# A nanobody at the strands and helices of a ribonuclease H family protein

The starting design is a nanobody whose CDR2 loop lies across the target's strands, while CDR1 reaches from those strands to a neighbouring helical stretch. The target is a ribonuclease H family protein from Clostridium, possibly just one domain of it.

Target sequence: MKYRLYVSGFCNETRNYESNMGIGGVILNDNGYEKVFSKEIGKGSIIEAHIHGIIYGINEAIKAEKISDLTVYSTNLMIINYLKMKNVEVPRKIEDLIDKILKESEKLKITINYEYFEANEYKYVRNLAEEAIKI

Starting nanobody: DVQLQASGGGSVQAGGSLRLSCVASQNISNFLSMGWYRQVPGSQRERVALIYPDYAQYAGSVEGRFTISRDNAKNSIYLQMNNLKPEDSAVYYCRAYGRDDYWGQGTQVTVSS

Computed backbone of the complex, before any changes:
Amino acid sequence: MKYRLYVSGFCNETRNYESNMGIGGVILNDNGYEKVFSKEIGKGSIIEAHIHGIIYGINEAIKAEKISDLTVYSTNLMIINYLKMKNVEVPRKIEDLIDKILKESEKLKITINYEYFEANEYKYVRNLAEEAIKI
Amino acid sequence: DVQLQASGGGSVQAGGSLRLSCVASQNISNFLSMGWYRQVPGSQRERVALIYPDYAQYAGSVEGRFTISRDNAKNSIYLQMNNLKPEDSAVYYCRAYGRDDYWGQGTQVTVSS
Repeated sequence: MKYRLYVSGFCNETRNYESNMGIGGVILNDNGYEKVFSKEIGKGSIIEAHIHGIIYGINEAIKAEKISDLTVYSTNLMIINYLKMKNVEVPRKIEDLIDKILKESEKLKITINYEYFEANEYKYVRNLAEEAIKI
Repeated sequence: DVQLQASGGGSVQAGGSLRLSCVASQNISNFLSMGWYRQVPGSQRERVALIYPDYAQYAGSVEGRFTISRDNAKNSIYLQMNNLKPEDSAVYYCRAYGRDDYWGQGTQVTVSS
């Protein structure tokens, strides 16, 4: 079965490297499958929050029954461009994290595609990430 | 408080078409999903169609005849109903789902033989 993962990260502090990180996402298929997550995941940067959201979302999606294809939608264009083409310059730390996603994904017996989506087209997903760390 | 205003119902002969509209009082991108449900007197509401940003689901009885769509700029969803049958006669309700479950006032659809 084909699944879609919509995922976003969020950080709540202006100190770029040690902000509280939230992740939020929705996993869907064509047969009415629907899973929602909203989690606080520690401290880091906004880029790291997006990457951790993708990792978490893939790990949740592969638990789904009869998954064969997964399309991962992220609101972070730089990460998506790197995952699709590897022709975007990113900081070394971010490069290492993204390369780990690709290496671990190659071990999976499913097809994974990566796509960008505009946050304003599906604010529900960003709101899930934001709400995870607002108390 | 989210308000949903459904319209576009009416009476048509079998084989005819109608287009339902539902306008939300807030940005529909804030919901997990929206959809159309229908109810005949004495029965439970049944799902007709659901819509996400780029993906839609349909009940088997309407697939190929009905099309759900959304327009974020107008905070609206629509249901284009083609090749209508008497079995499609019902009150149609718009739903928005997210943190809470919101329902519009229904609009009557009547299909005569």

Residues are numbered sequentially along each chain, without an antibody scheme. In CDR1, Ser29 hydrogen-bonds to the target's backbone, and Leu32 nestles among the target's Val26, Glu34, Val36 and Tyr124. In CDR2, Tyr52 hydrogen-bonds to the target's Glu34, and Asp54 to its Tyr6. From CDR3, Arg99 forms a salt bridge with the target's Glu131.

Every structure and outcome here is a computed prediction, untested by experiment. Each step is compared with the incumbent, the best design up to that point.

## CDR2 and the edge of CDR3

The first step puts phenylalanine in place of the binder's Tyr55 and serine in place of Gln57. The predicted grip on the target tightens. Tyr55 lies against the target's Arg4 and Asp30 and hydrogen-bonds to the backbone of Asn29 and Asp30. Phe55 gives up those bonds and rests on Arg4 and Leu28, a natural partner for a nonpolar ring. At binder position 57, a hydrogen bond to the target's backbone moves from Asn29 to Asp30. Either replacement could explain the gain, which comes even though the binder's Leu32 slips off the target's Val36. Both are carried forward.

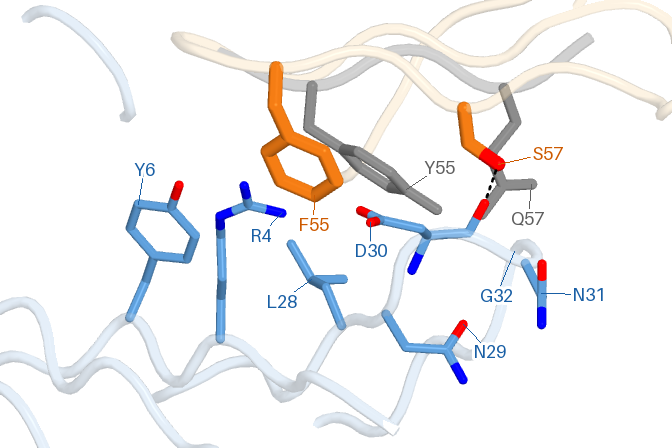
Phenylalanine in place of Tyr55 and serine in place of Gln57 near the target's Arg4, Leu28, Asn29 and Asp30, with old side chains gray, new ones orange and target residues blue. In every panel, a dashed line is a polar contact in that particular model; the text follows the consensus of the predictions, so the two can differ.

Next, in CDR3, come serine in place of Tyr97 and isoleucine in place of Arg99. In summary, the prediction is an improvement. Tyr97 only grazes the target's Glu34, and Ser97 has no lasting contact. Arg99, no longer salt-bridged in the incumbent, just brushes the target's Tyr124 and Glu131, as does Ile99. These contacts do not explain the gain, but both replacements join the incumbent.

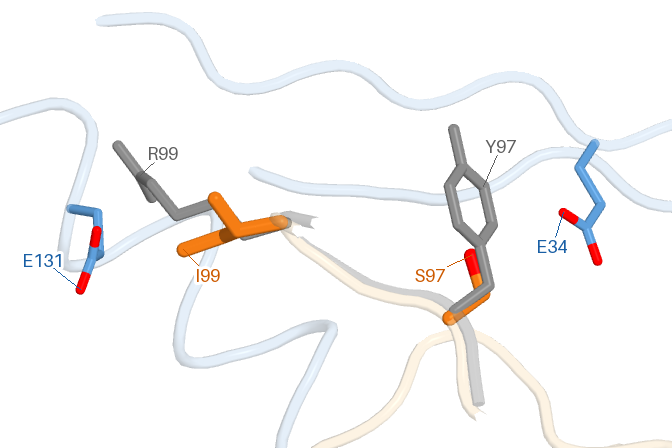
Serine in place of Tyr97 and isoleucine in place of Arg99, with the target's Glu34 and Glu131.

## Over the target's strands

With asparagine in place of the binder's Ser33 and tyrosine in place of Asp54, the modelled interface is plausibly less stable. Asn33 keeps serine's hydrogen bond to the target's Glu34. Tyr54 leans on the target's Tyr6 and Phe117 but loses aspartate's hydrogen bond to Tyr6. That may be a poor trade, although Asn33 could also contribute. The incumbent stays.

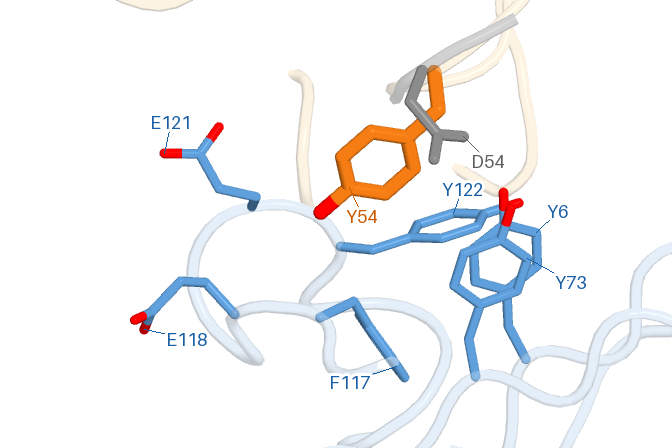
Tyrosine in place of Asp54, near the target's Tyr6, Tyr73 and Phe117.

Threonine in place of the binder's Ser33 and glycine in place of Phe55 loosen the predicted grip sharply. Thr33 still bonds to the target's Glu34 and also touches Leu28. Glycine, however, has no side chain to cover the target's Arg4 and Leu28. The binder's Tyr52 leaves Glu34 for Arg4, and its Arg47 picks up the target's Asp30 and Asn31. Losing the ring probably unsettles CDR2, and the pair is dropped.

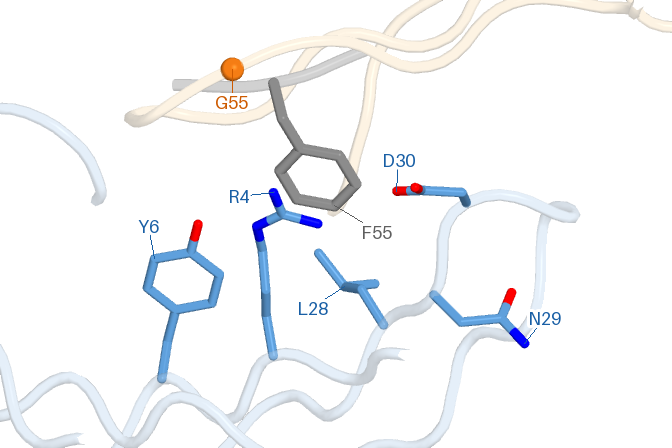
Glycine in place of Phe55, with the target's Arg4, Leu28 and Asp30.

Phenylalanine in place of the binder's Leu50, with glycine in place of Ser57, amounts to a predicted setback. Position 50 stays on the fringe of the interface with either side chain. In the incumbent, Ser57 hydrogen-bonds to the backbone of the target's Asp30 and Gly32, whereas Gly57 makes no stable contact. The binder's Ser33 also loses the target's Glu34. The missing hydrogen bonds are a likely cost, and neither replacement is kept.

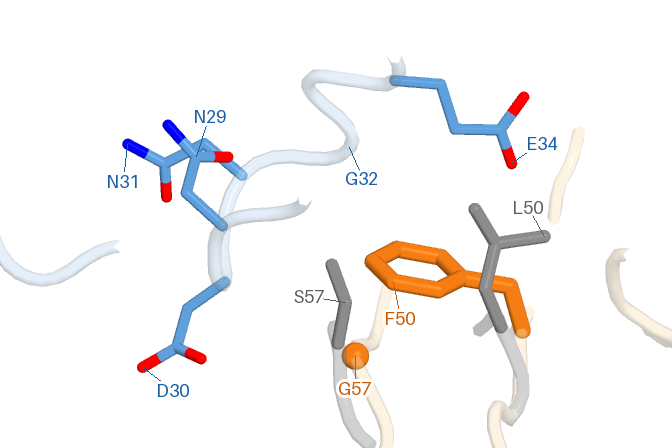
Phenylalanine in place of Leu50 and glycine in place of Ser57, beside the target's Asp30, Gly32 and Glu34.

## Around the target's Glu34 and Tyr124

After tryptophan in place of the binder's Phe31 and phenylalanine in place of Tyr52, the predicted interface is plausibly far less stable. The variant cannot be placed reliably, so its contacts are unknown. In the incumbent, Phe31 skims the target's Tyr122 and Tyr124, while Tyr52 lies on Leu28 and bonds to Glu34. Phenylalanine lacks the hydroxyl for that bond, though tryptophan's bulk may matter too. The incumbent stands.

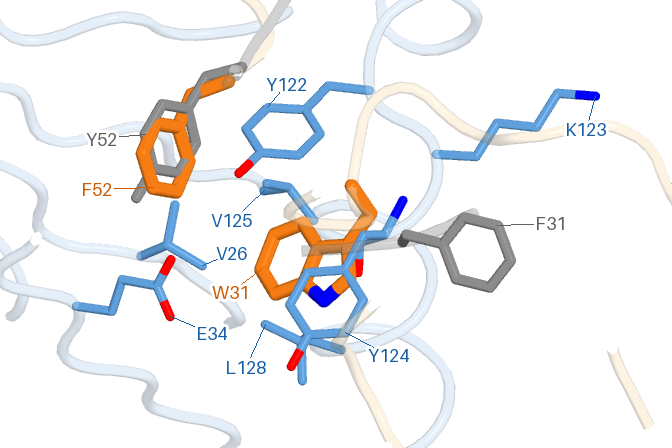
Tryptophan in place of Phe31 and phenylalanine in place of Tyr52, laid onto the earlier design's pose near the target's Glu34, Tyr122 and Tyr124.

Lysine in place of the binder's Leu32, with methionine in place of Gly98, greatly loosens the predicted grip. Again the binding position is uncertain. Leu32 sits against the target's Val26, Glu34 and Tyr124, a largely nonpolar cradle where burying a charge could be costly. Gly98 lies just within reach of the target's Tyr124, so methionine might crowd it. Both are discarded.

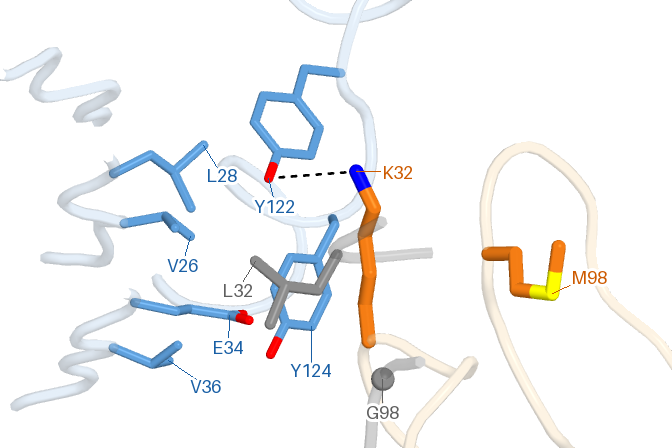
Lysine in place of Leu32 and methionine in place of Gly98, with the target's Val26, Glu34, Val36 and Tyr124.

The same binder positions now take valine in place of Leu32 and isoleucine in place of Gly98. The computed verdict is a large setback, with no dependable placement. Valine is nonpolar, so charge cannot be the explanation here. It may be too short to fill leucine's space, or position 98 may have no room for a side chain. Neither is adopted.

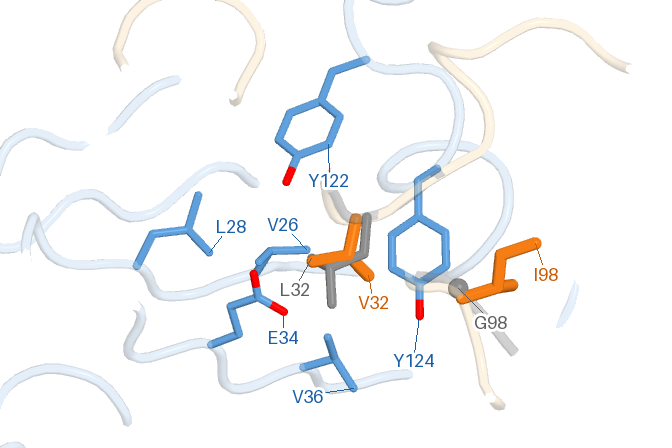
Valine in place of Leu32 and isoleucine in place of Gly98, near the target's Val26, Val36 and Tyr124.

Aspartate in place of the binder's Leu32 and lysine in place of Ser57 leave the modelled interface plausibly much less stable. This pose is also unresolved. Aspartate would bring a negative charge beside the target's Glu34, and lysine is much longer than the serine that bonds to the target's loop. The pair is rejected. Leucine looks important, since this loss occurs with Gly98 intact, but it is never replaced alone.

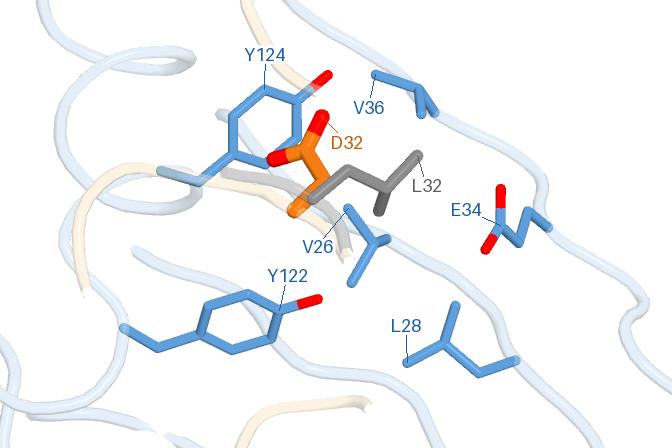
Aspartate in place of Leu32, laid onto the earlier design's pose among the target's Val26, Glu34 and Tyr124.

## The target's Tyr6 and its helical backbone

Histidine in place of the binder's Asp54, on its own, tightens the predicted grip. Aspartate offers only a hydrogen bond to the target's Tyr6. Histidine keeps that bond and adds ring contact with Tyr6 and Tyr73. This combination probably explains the gain, since Tyr54 offered the ring without the bond. Although the binder's framework Asn72 loses its hydrogen bond to the target's Glu121, His54 enters the incumbent.

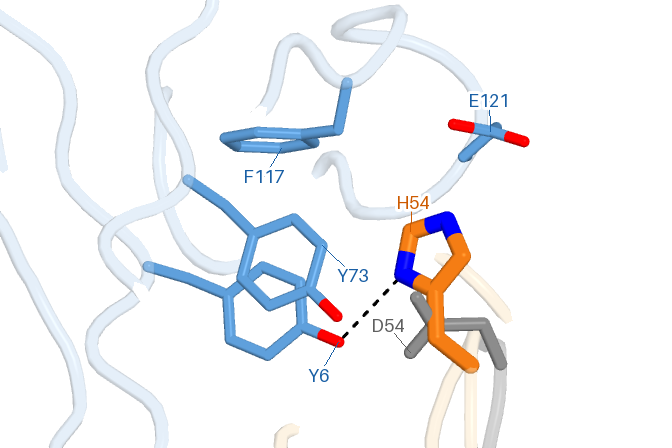
Histidine in place of Asp54, next to the target's Tyr6 and Tyr73.

Arginine in place of the binder's Ser29 works out as a neutral change in the prediction. Both residues hydrogen-bond to the backbone of the target's Asn120 and pair backbone to backbone with Lys123 and Tyr124. Arginine adds contact with the target's Glu121, while the binder's Leu32 loses its recovered contact with Val36. Much of this position's hold comes from its main chain, which may explain the tolerance. Ser29 stays.

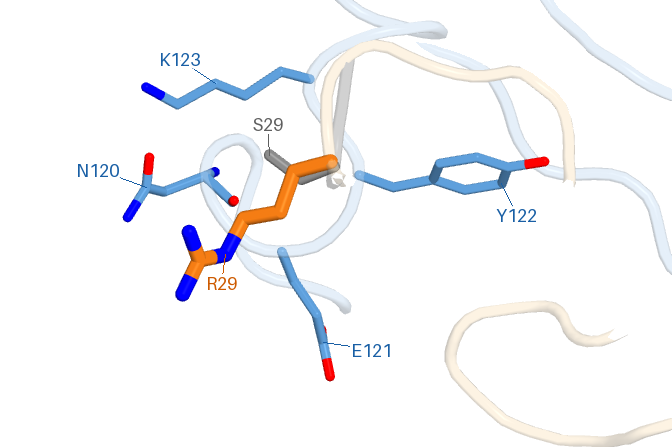
Arginine in place of Ser29, along the target's Asn120, Glu121 and Lys123.

## Across CDR1 and CDR2

With leucine in place of the binder's Ser33 and histidine in place of Tyr52, the computed interface is plausibly far less stable. Both original residues hydrogen-bond to the target's Glu34. Leu33 has no group to do so, and the shorter His52 retains only the contact with the target's Leu28. Depriving a carboxylate of both partners is the likely penalty, and the variant is set aside.

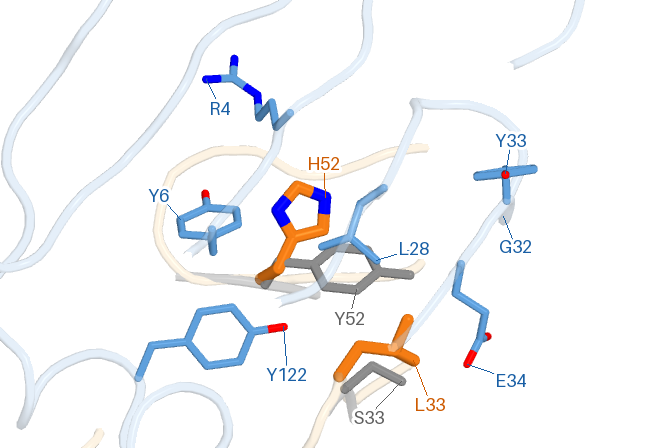
Leucine in place of Ser33 and histidine in place of Tyr52, with the target's Leu28 and Glu34.

Arginine in place of the binder's Pro53 and alanine in place of Ser57 loosen the predicted grip considerably. Arg53 keeps proline's contact with the target's Tyr122 and gains a salt bridge to Glu121. Ala57 cannot make serine's bonds to the target's loop, and the binder's Leu32 and Ser33 both lose the target's Glu34. Proline's rigidity may also help shape CDR2. The salt bridge apparently cannot compensate, so the incumbent holds.

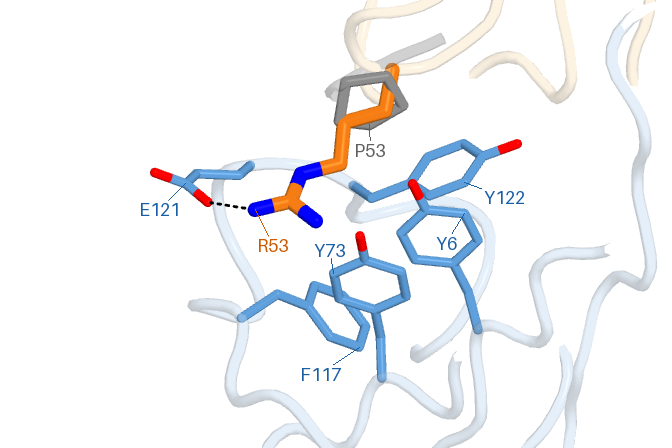
Arginine in place of Pro53, near the target's Glu121 and Tyr122.

Threonine in place of the binder's Ser29 and glutamate in place of Ser57 add up to a predicted setback. Thr29 preserves the hydrogen bonds to the target's backbone. Glu57 bonds to the target's Gly32 but no longer to Asp30, and puts a like charge near that aspartate. The binder's Asn30 gains a bond to the target's Asn127, while Ser33 loses Glu34 and Leu32 loses Val36. Glutamate seems the likelier cause, but neither is kept.

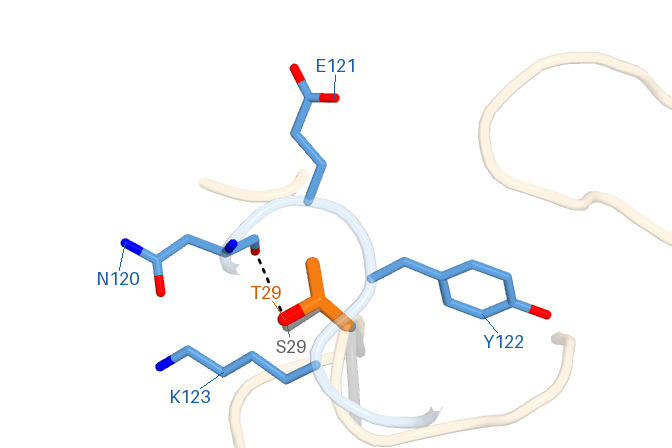
Threonine in place of Ser29, beside the target's Asn120, Glu121 and Lys123.

After tryptophan in place of the binder's Phe31 and arginine in place of Phe55, the modelled interface is plausibly much less stable. Trp31 is as peripheral as phenylalanine. Arg55 forms a salt bridge with the target's Asp30, but abandons Leu28 and sits close to the positive Arg4. The binder's Ser57 also eases away from Asp30. Repulsion and lost nonpolar contact could account for this, though tryptophan features in an earlier large loss too. Both are dropped.

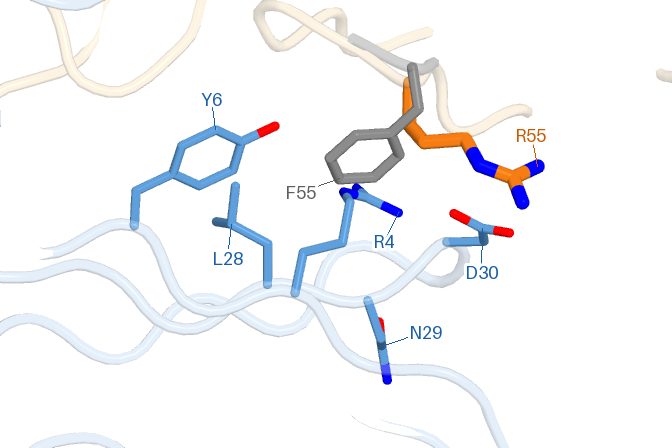
Arginine in place of Phe55, with the target's Arg4, Leu28 and Asp30.

Tyrosine in place of the binder's Asn30 and leucine in place of Phe55 loosen the predicted grip. Tyr30 settles against the target's Lys123 and Asn127, which asparagine only brushes. Leu55 keeps the target's Arg4 and Leu28 and adds Asn29 and Asp30. The added contact does not explain the result, but the binder's Ser33 again loses its bond to the target's Glu34, which may contribute. The incumbent remains.

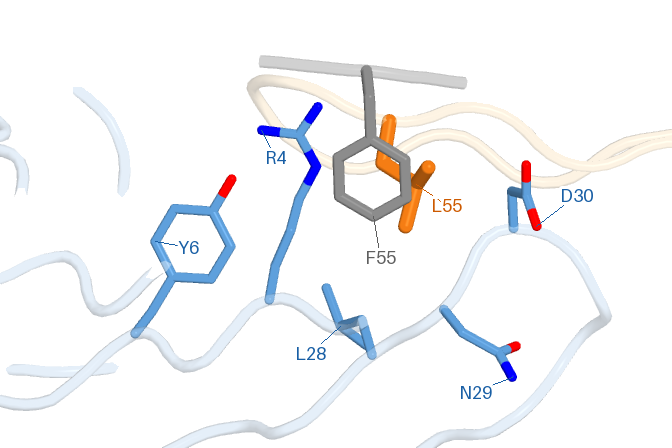
Leucine in place of Phe55, near the target's Arg4, Leu28, Asn29 and Asp30.

## What this target wants

The best design carries His54, Phe55, Ser57, Ser97 and Ile99. It is predicted to bind far better than the start, with a confidently modelled interface.

Final nanobody: DVQLQASGGGSVQAGGSLRLSCVASQNISNFLSMGWYRQVPGSQRERVALIYPHFASYAGSVEGRFTISRDNAKNSIYLQMNNLKPEDSAVYYCRASGIDDYWGQGTQVTVSS

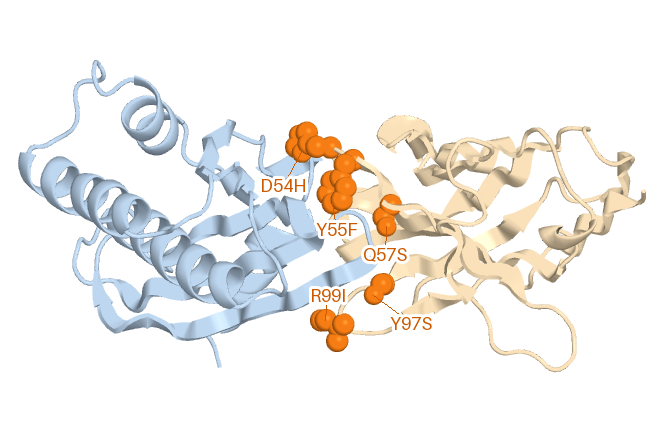
The whole final complex, with the target pale blue, the binder pale orange and the side chains that differ from the start as orange spheres.

In CDR1, the predictions favor leucine at position 32, filling the space among the target's Val26, Val36 and Tyr124. Position 29 bonds to the target's backbone and accepts arginine as well as serine. The target's Glu34 appears to want hydroxyl partners from both Ser33 and Tyr52, since every variant seen to lose either bond fares worse.

In CDR2, they favor proline at 53 against the target's Tyr122, and histidine at 54 to both bond with and lean on its Tyr6. Position 55 seems to suit a nonpolar ring over the target's Arg4 and Leu28, and 57 a small hydroxyl facing the backbone of its Asp30 and Gly32. CDR3 contributes little direct contact.

The predictions argue against charged or shorter residues at binder position 32, bulk at 31 or 98, glycine or arginine at 55, and new contacts gained at the expense of the bonds to the target's Glu34. Most of this advice rests on paired replacements; the single best-isolated gain is histidine at 54.